User: What surface does this 72-residue minibinder cover on the S24 family peptidase from Segatella copri?

Target: MTRMNLCKSVESVGLLFVVHAKGNSMLPKIKDGDLCVFERYHGGSREGEIVLSQVNEYYEEYGGKYTIKKFHSEKTVNEEGVEVHSKIELQPLNKDGFQAIEFPEDNDAKIATIGVLKYIIC

Starting binder: MKSSSLSFRIKKGPGKEAYLEINIDEYTDKNGNKKIKLDMDVEFDGKLSKEEKLDAIQQFLNRLNAEIIRLQ

The predicted pose of the binder on its target:
Amino acid sequence: MTRMNLCKSVESVGLLFVVHAKGNSMLPKIKDGDLCVFERYHGGSREGEIVLSQVNEYYEEYGGKYTIKKFHSEKTVNEEGVEVHSKIELQPLNKDGFQAIEFPEDNDAKIATIGVLKYIIC
Amino acid sequence: MKSSSLSFRIKKGPGKEAYLEINIDEYTDKNGNKKIKLDMDVEFDGKLSKEEKLDAIQQFLNRLNAEIIRLQ
């Protein structure tokens, strides 16, 4: 039996989609082959959320690949007193043999958030 | 509060059925924001393959997405 609960403003609800999870970097929460339901991302804070991200194909070492990771951003205050992103991390939940993917800034040319995980169907 | 319930059944063959029930509650919160609460319950027959489950879920999400769009 699989249940999903979504409670938010009707105008901000993104469309839902499902993918197969691949690999072990999100163990124990997400197992290889799990069916993961995402809500398409259209803005807002991603801090602490599990996201489906596309690493842009302009960066050859990543090859335009998709990944499921936990989103973390570090912020600093500039000389004008405004918060700015100083680092973005895509963090594995499984630290055994998996490392975070780091970006020096929140740059749409390098990384795009596709969706936010809402439910896991085993 | 407005409430509706939707149910769908998909057959892939003998002993290969998937059933979806969706409950949609539309309400206004204390700040005047219009919100929805969606509860989805999915049951699979044990004979469905992983790919058949994925296909069934995607068909169910297509129906749910249509309702989300209608409510927006």

Reply: It covers the target's N-terminal stretch, M1 to V13, and a largely hydrophobic patch around L16, V18, L35 and I121. The binder's third strand pairs with that stretch through backbone hydrogen bonds, while its helix lies across the patch. Every structure and outcome here is a computational prediction, and none comes from an assay.

User: What happens with I57V in the binder's helix?

Reply: I57 rests against target V18, L35 and I121. Predicted affinity rises, and this mutant becomes the running best. Valine keeps target V18 and I121 but lets go of L35. Being one carbon smaller, it may let the helix settle more comfortably.

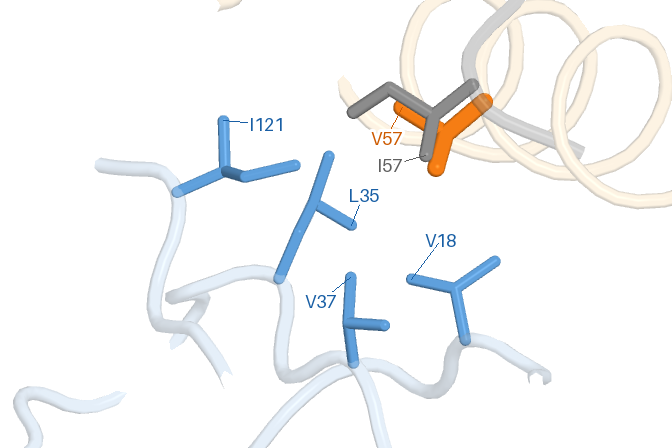
Binder swap I57V, with the old side chain gray, the new one orange, and target V18, L35, V37 and I121 blue. In every panel, a dashed line is a polar contact in that particular model; the text follows the consensus of the predictions, so the two can differ.

User: What about Q58V with L71F?

Reply: Both are helix positions: Q58 lies against target V18, and L71 grazes target V10. The mutant ranks far worse than the running best. No reliable bound arrangement emerges, so contacts cannot explain the drop, and neither swap can be singled out.

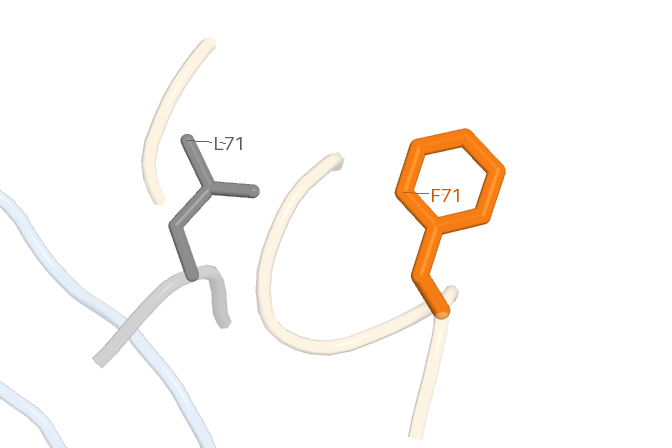
L71F, with the old binder overlaid on the new pose and no target residue close enough to draw.

User: How does L38V with I68M fare?

Reply: L38, in the third strand, meets target L6 through both backbone and side chain, while helix residue I68 touches target V13. The pair underperforms in silico. V38 keeps the backbone bond without the packing, and M68 only brushes target K8 and V13, though binder V42 gains a backbone bond to target T2. Looser hydrophobic packing at either position could be responsible.

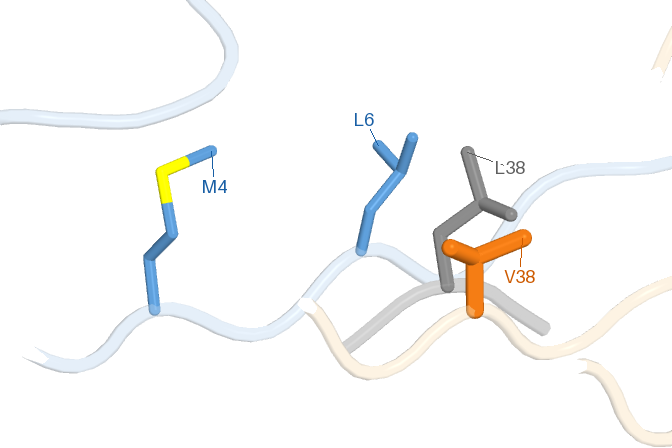
L38V beside target M4 and L6.

User: And L61Y?

Reply: From the middle of the helix, L61 contacts target L16, F17, V18 and V37. Predicted binding is sharply reduced. The mutant has no dependable pose, but a plausible reading is that tyrosine's large ring and polar hydroxyl fit poorly in this nonpolar spot.

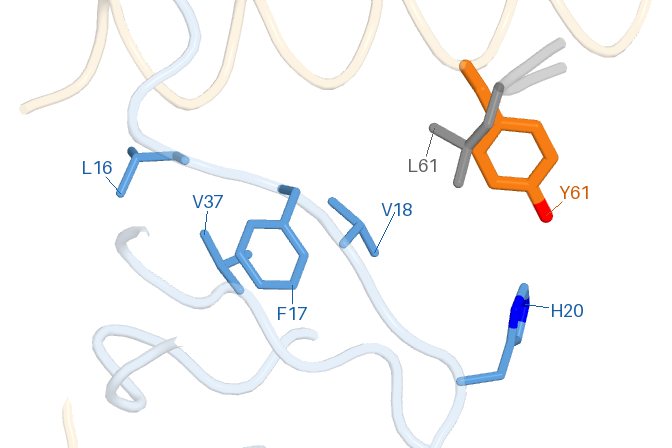
L61Y among target L16, F17, V18, H20 and V37.

User: What does Q72K do at the binder's C-terminus?

Reply: Q72 leans on target V10 and hydrogen-bonds to the backbone of V10 and V13. Predicted binding is essentially unchanged, so glutamine stays. Lysine bonds to and lies against target V13, and binder I68 picks up target L15, which may offset the loss of V10.

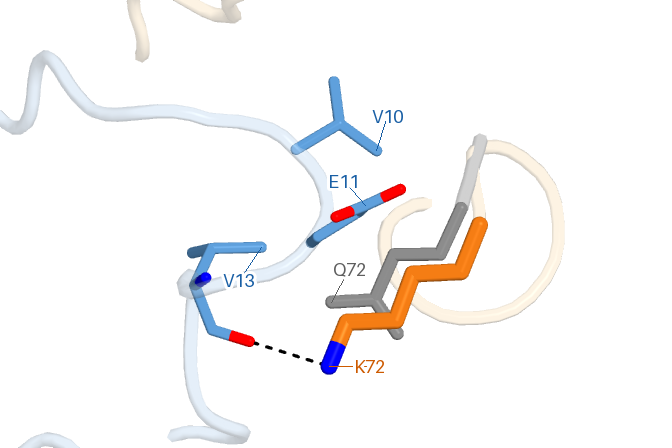
Q72K near target V10, E11 and V13.

User: Suppose F8Q and I36S come together?

Reply: F8, in the first strand, has no lasting target contact. I36, in the third, pairs with the backbone of target K8 and touches V10. This mutant outperforms the running best in silico, and both swaps carry forward.

The pose shifts. S36 bonds to the backbone of target S12, Q8 skims target M1 and T2, and binder K2 engages target C7 and S9. Binder M40 leaves target M4, and binder K50 loses its bond to target H20. The gain may come from this rearrangement, with neither swap separately credited.

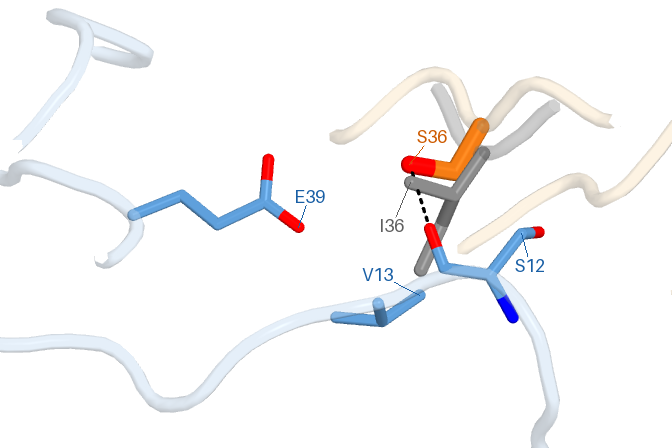
I36S with target S12, V13 and E39, the old binder overlaid on the new pose.

User: In that pose, what comes of M40F?

Reply: M40, in the third strand, now sits against target V37 and Y119, with a backbone bond to Y119. The mutant ranks about level and is not kept. Phenylalanine covers the same residues without that bond, while binder S4 and L71 replace K2 against target C7. Either hydrophobic side chain seems to serve.

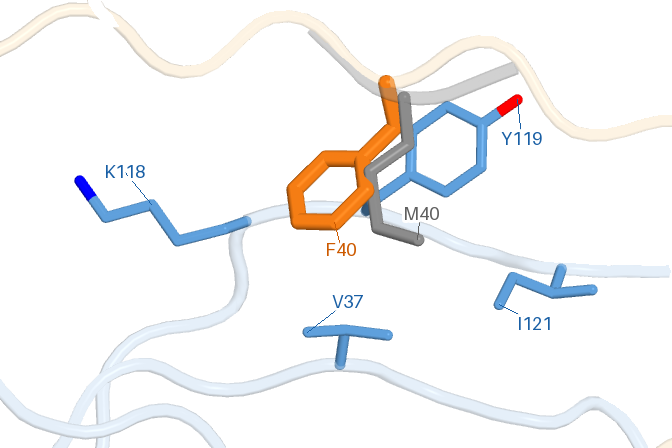
M40F beside target V37, K118, Y119 and I121.

User: How about L61I?

Reply: Here L61 lies on target L16, F17 and V18. Predicted affinity falls. Isoleucine touches target L16 and V37, and the pose moves: the third strand pairs with target K8 and V10, and binder K2 loses its contacts. Taken with the tyrosine result, this suggests that leucine's particular shape matters, since even its isomer, branched closer to the backbone, cannot stand in.

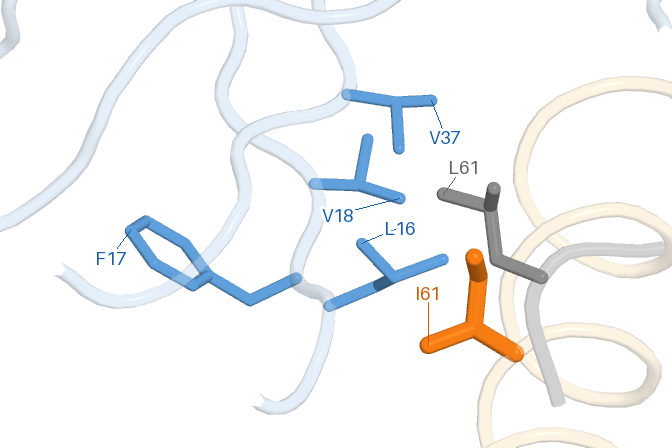
L61I among target L16, F17, V18 and V37.

User: What is the effect of R63T?

Reply: R63, on the helix, makes only glancing contact with target T2 and M4. The mutant is inferior by the score. Threonine has no steady partner, and again the pose shifts, with the third strand bonding to target K8 and V10 and binder K2 detaching. Threonine's lower helix propensity might contribute, since the faint contacts of R63 explain little.

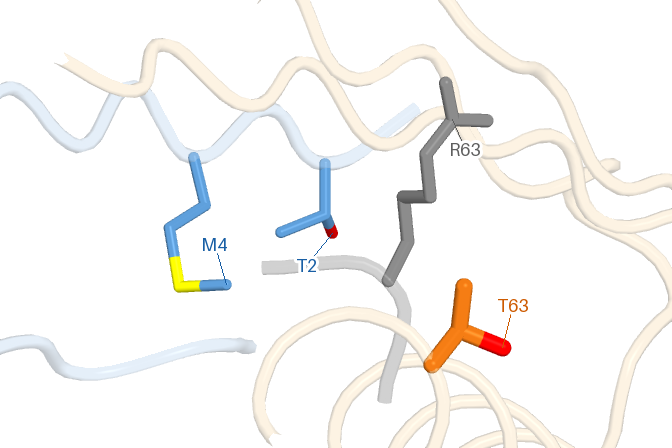
R63T near target T2 and M4.

User: And S36E with L38R, both in the third strand?

Reply: S36 bonds to the backbone of target S12, and L38 rests on target L16. Together the swaps rank worse. In a shifted pose, E36 just grazes target S9, V10 and V13, R38 lies against target V13, and binder K2 comes away. Charged groups may be costly beside this nonpolar surface, although the two effects cannot be separated.

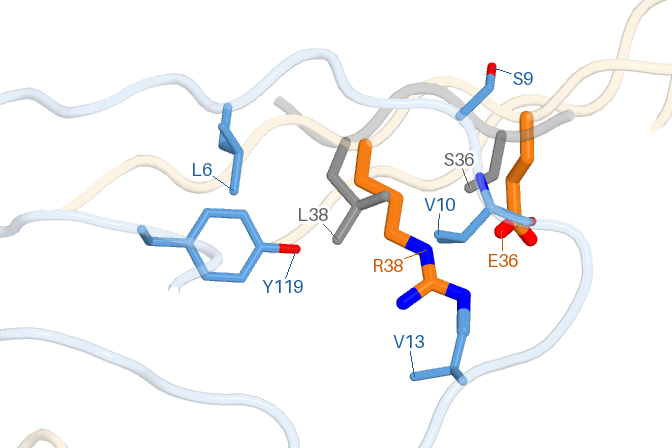
L38R and S36E with target L6, S9, V10, V13 and Y119, the old binder overlaid on the new pose.

User: What does L6I do?

Reply: Binder L6, in the first strand, contacts target M4. Predicted affinity holds steady, and the running best stands. Isoleucine keeps that contact, and binder Q8 settles against target T2, so this site appears to accept either branching pattern.

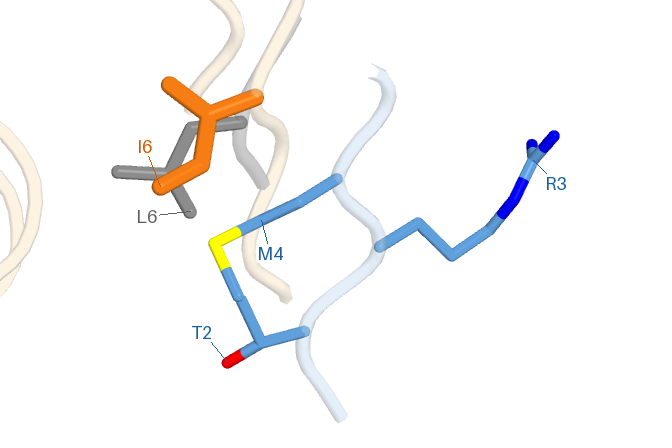
L6I beside target T2, R3 and M4.

User: What about E26V?

Reply: E26, in the second strand, touches target V10 and hydrogen-bonds to the backbone of target E11 and S12, as well as the S12 side chain. Predicted binding is greatly improved, making this the running best.

V26 lies against target S9, binder S4 and I24 close in on target V10, and binder S36 gains a backbone bond to target K118, while binder K2 releases target C7 and S9. Glutamate's hydrogen bonds may not have repaid the cost of shielding its charge from water, especially near the acidic target E11.

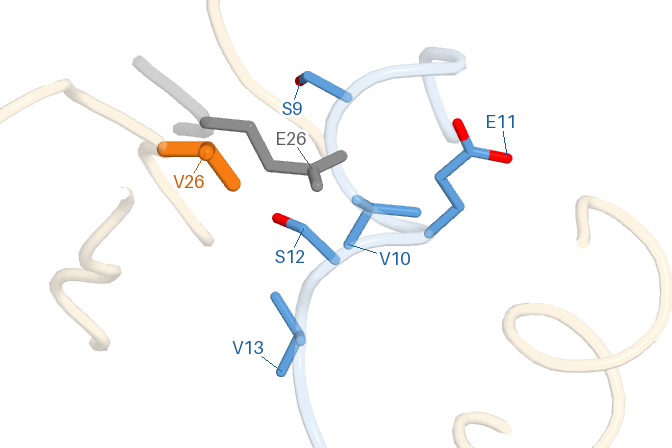
E26V alongside target S9, V10, E11, S12 and V13.

User: How does Q8Y compare?

Reply: Binder Q8 lightly brushes target M1 and T2. The score hardly separates the two designs, so glutamine remains. Tyrosine makes firmer contact with target T2, but extra packing at this end of the target apparently adds little.

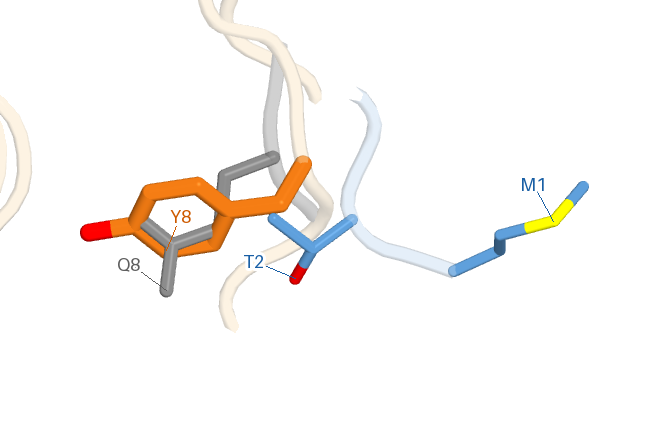
Q8Y near target M1 and T2.

User: And V57L?

Reply: V57 sits against target V18 and I121. Predicted affinity falls steeply. Leucine keeps both and adds target L35, but elsewhere binder S4, F44 and L54 lose target V10, L35 and V19, respectively. Isoleucine also reaches L35 and also trails valine, so extra bulk here probably props the binder away from other contacts.

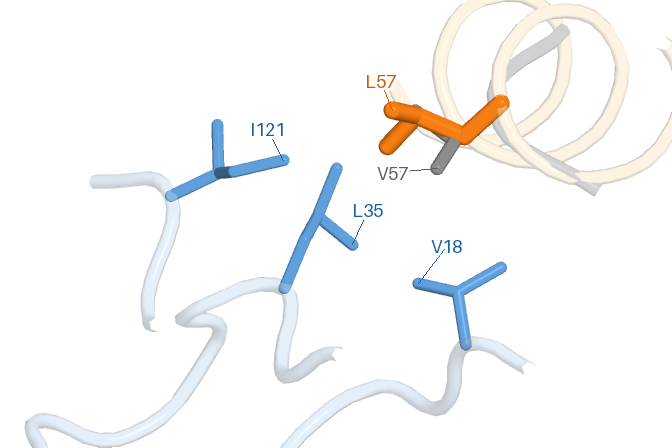
V57L among target V18, L35 and I121.

User: What happens with E51T and K53W?

Reply: Near the start of the helix, E51 grazes target H20 and K53 grazes target L35. The mutant underperforms by a wide margin in silico. It yields no trustworthy pose, leaving the cause open. Tryptophan's bulk or threonine's poor fit in a helix could each play a part.

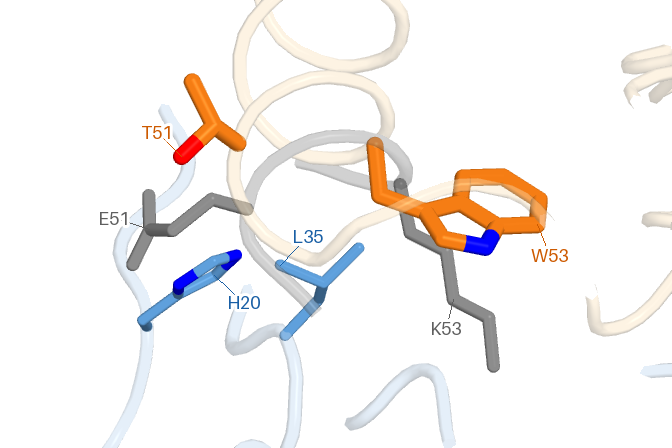
K53W and E51T with target H20 and L35, the old binder overlaid on the new pose.

User: How about Q8K with L54A?

Reply: Q8 skims target M1 and T2, while helix residue L54 spans target V18, V19, H20 and L35. Predicted binding is reduced. Binder K8 has no stable contact, A54 retains only target H20, and binder S4 and I68 lose target V10, with I68 also leaving target E11. This mutant alone cannot show which swap matters.

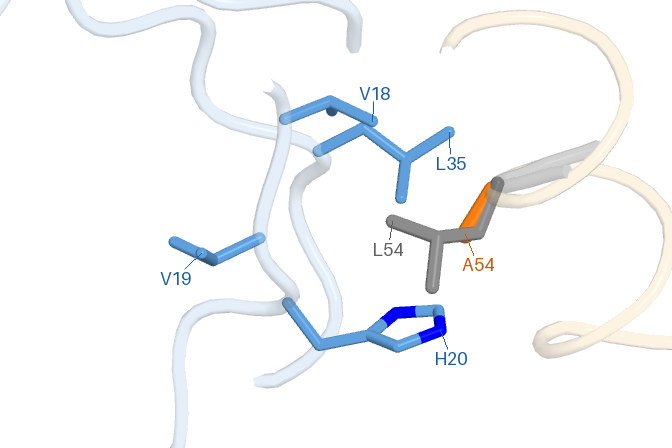
L54A in the double mutant, with target V18, V19, H20 and L35.

User: And L54A by itself?

Reply: L54 starts from the same contacts with target V18, V19, H20 and L35. This mutant ranks about the same as the running best, which keeps leucine. Alanine again holds only target H20, and binder L61 loses target V18. Leucine's broad contact thus looks dispensable, and the previous drop likely reflects Q8K or the combination.

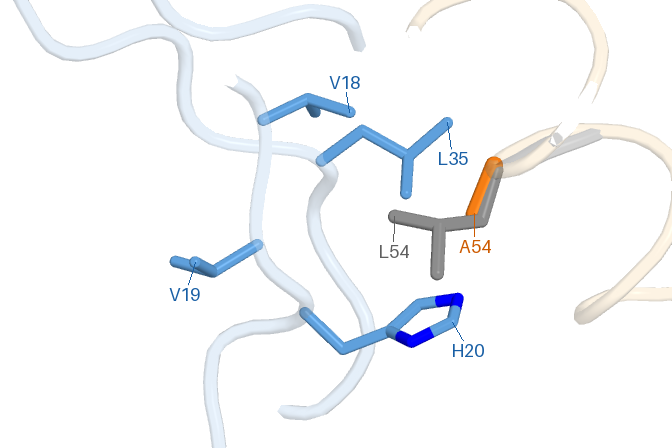
L54A alone, with target V18, V19, H20 and L35.

User: What does S3N do?

Reply: S3, in a binder loop, only brushes target N5 and C7. Predicted binding shows no clear change, and serine stays. Asparagine makes the same faint contacts, as might be expected at the edge of an interface.

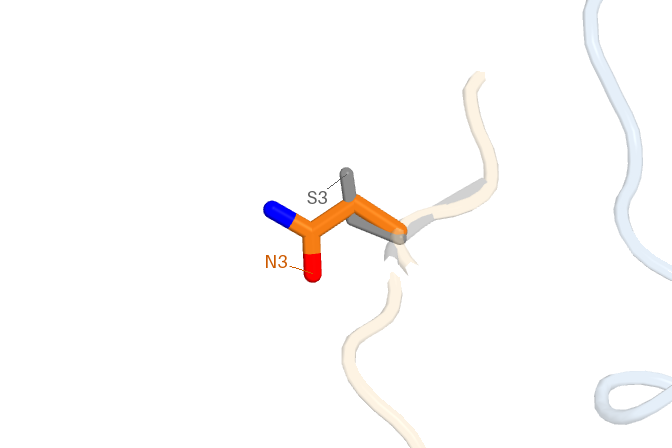
S3N, with no target residue close enough to draw.

User: Which design is best overall?

Reply: The one carrying F8Q, E26V, I36S and I57V. It ranks far better than the start, and its interface is predicted with confidence.

Its sequence: MKSSSLSQRIKKGPGKEAYLEINIDVYTDKNGNKKSKLDMDVEFDGKLSKEEKLDAVQQFLNRLNAEIIRLQ

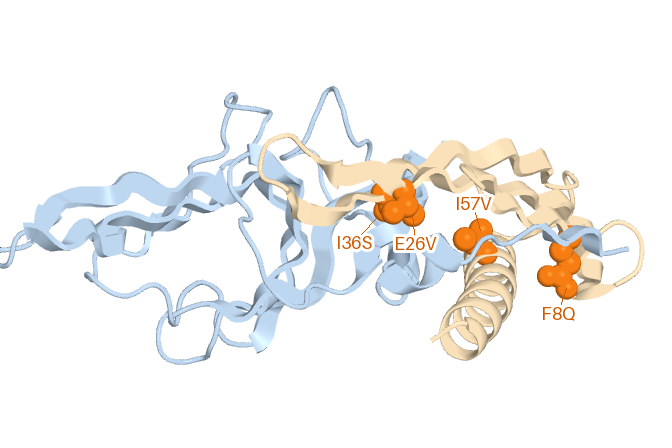
The whole final complex, with the target pale blue, the binder pale orange and the side chains that differ from the start as orange spheres.

User: So what does this target want from a binder?

Reply: The predictions favor a closely fitted helix over target L16, F17, V18, V37 and I121, with a small valine at binder position 57 and leucine at 61. Alongside them, binder Q58 and N65 hydrogen-bond to the backbone of target V18 and L16.

In the favored pose, the first strand does the pairing with the target's N-terminal stretch, binder S5 and S7 bonding to target N5 and R3. The third strand lies along target K118, Y119 and I121, using binder S36, L38, M40 and V42, though S36 is supported only together with Q8. Near target S9 and V10, valine is strongly preferred to glutamate at binder position 26. Binder positions 3, 6, 40, 54 and 72 tolerate the single swaps tried.

The predictions argue against more bulk at binder position 57, tyrosine or isoleucine at 61, threonine at 63, and charges at 36 and 38 together. The pairs Q58V with L71F and E51T with K53W are strongly disfavored, and L38V with I68M and Q8K with L54A also lose ground. Overall they favor side chains that let the whole binder seat well, even at the price of a local contact.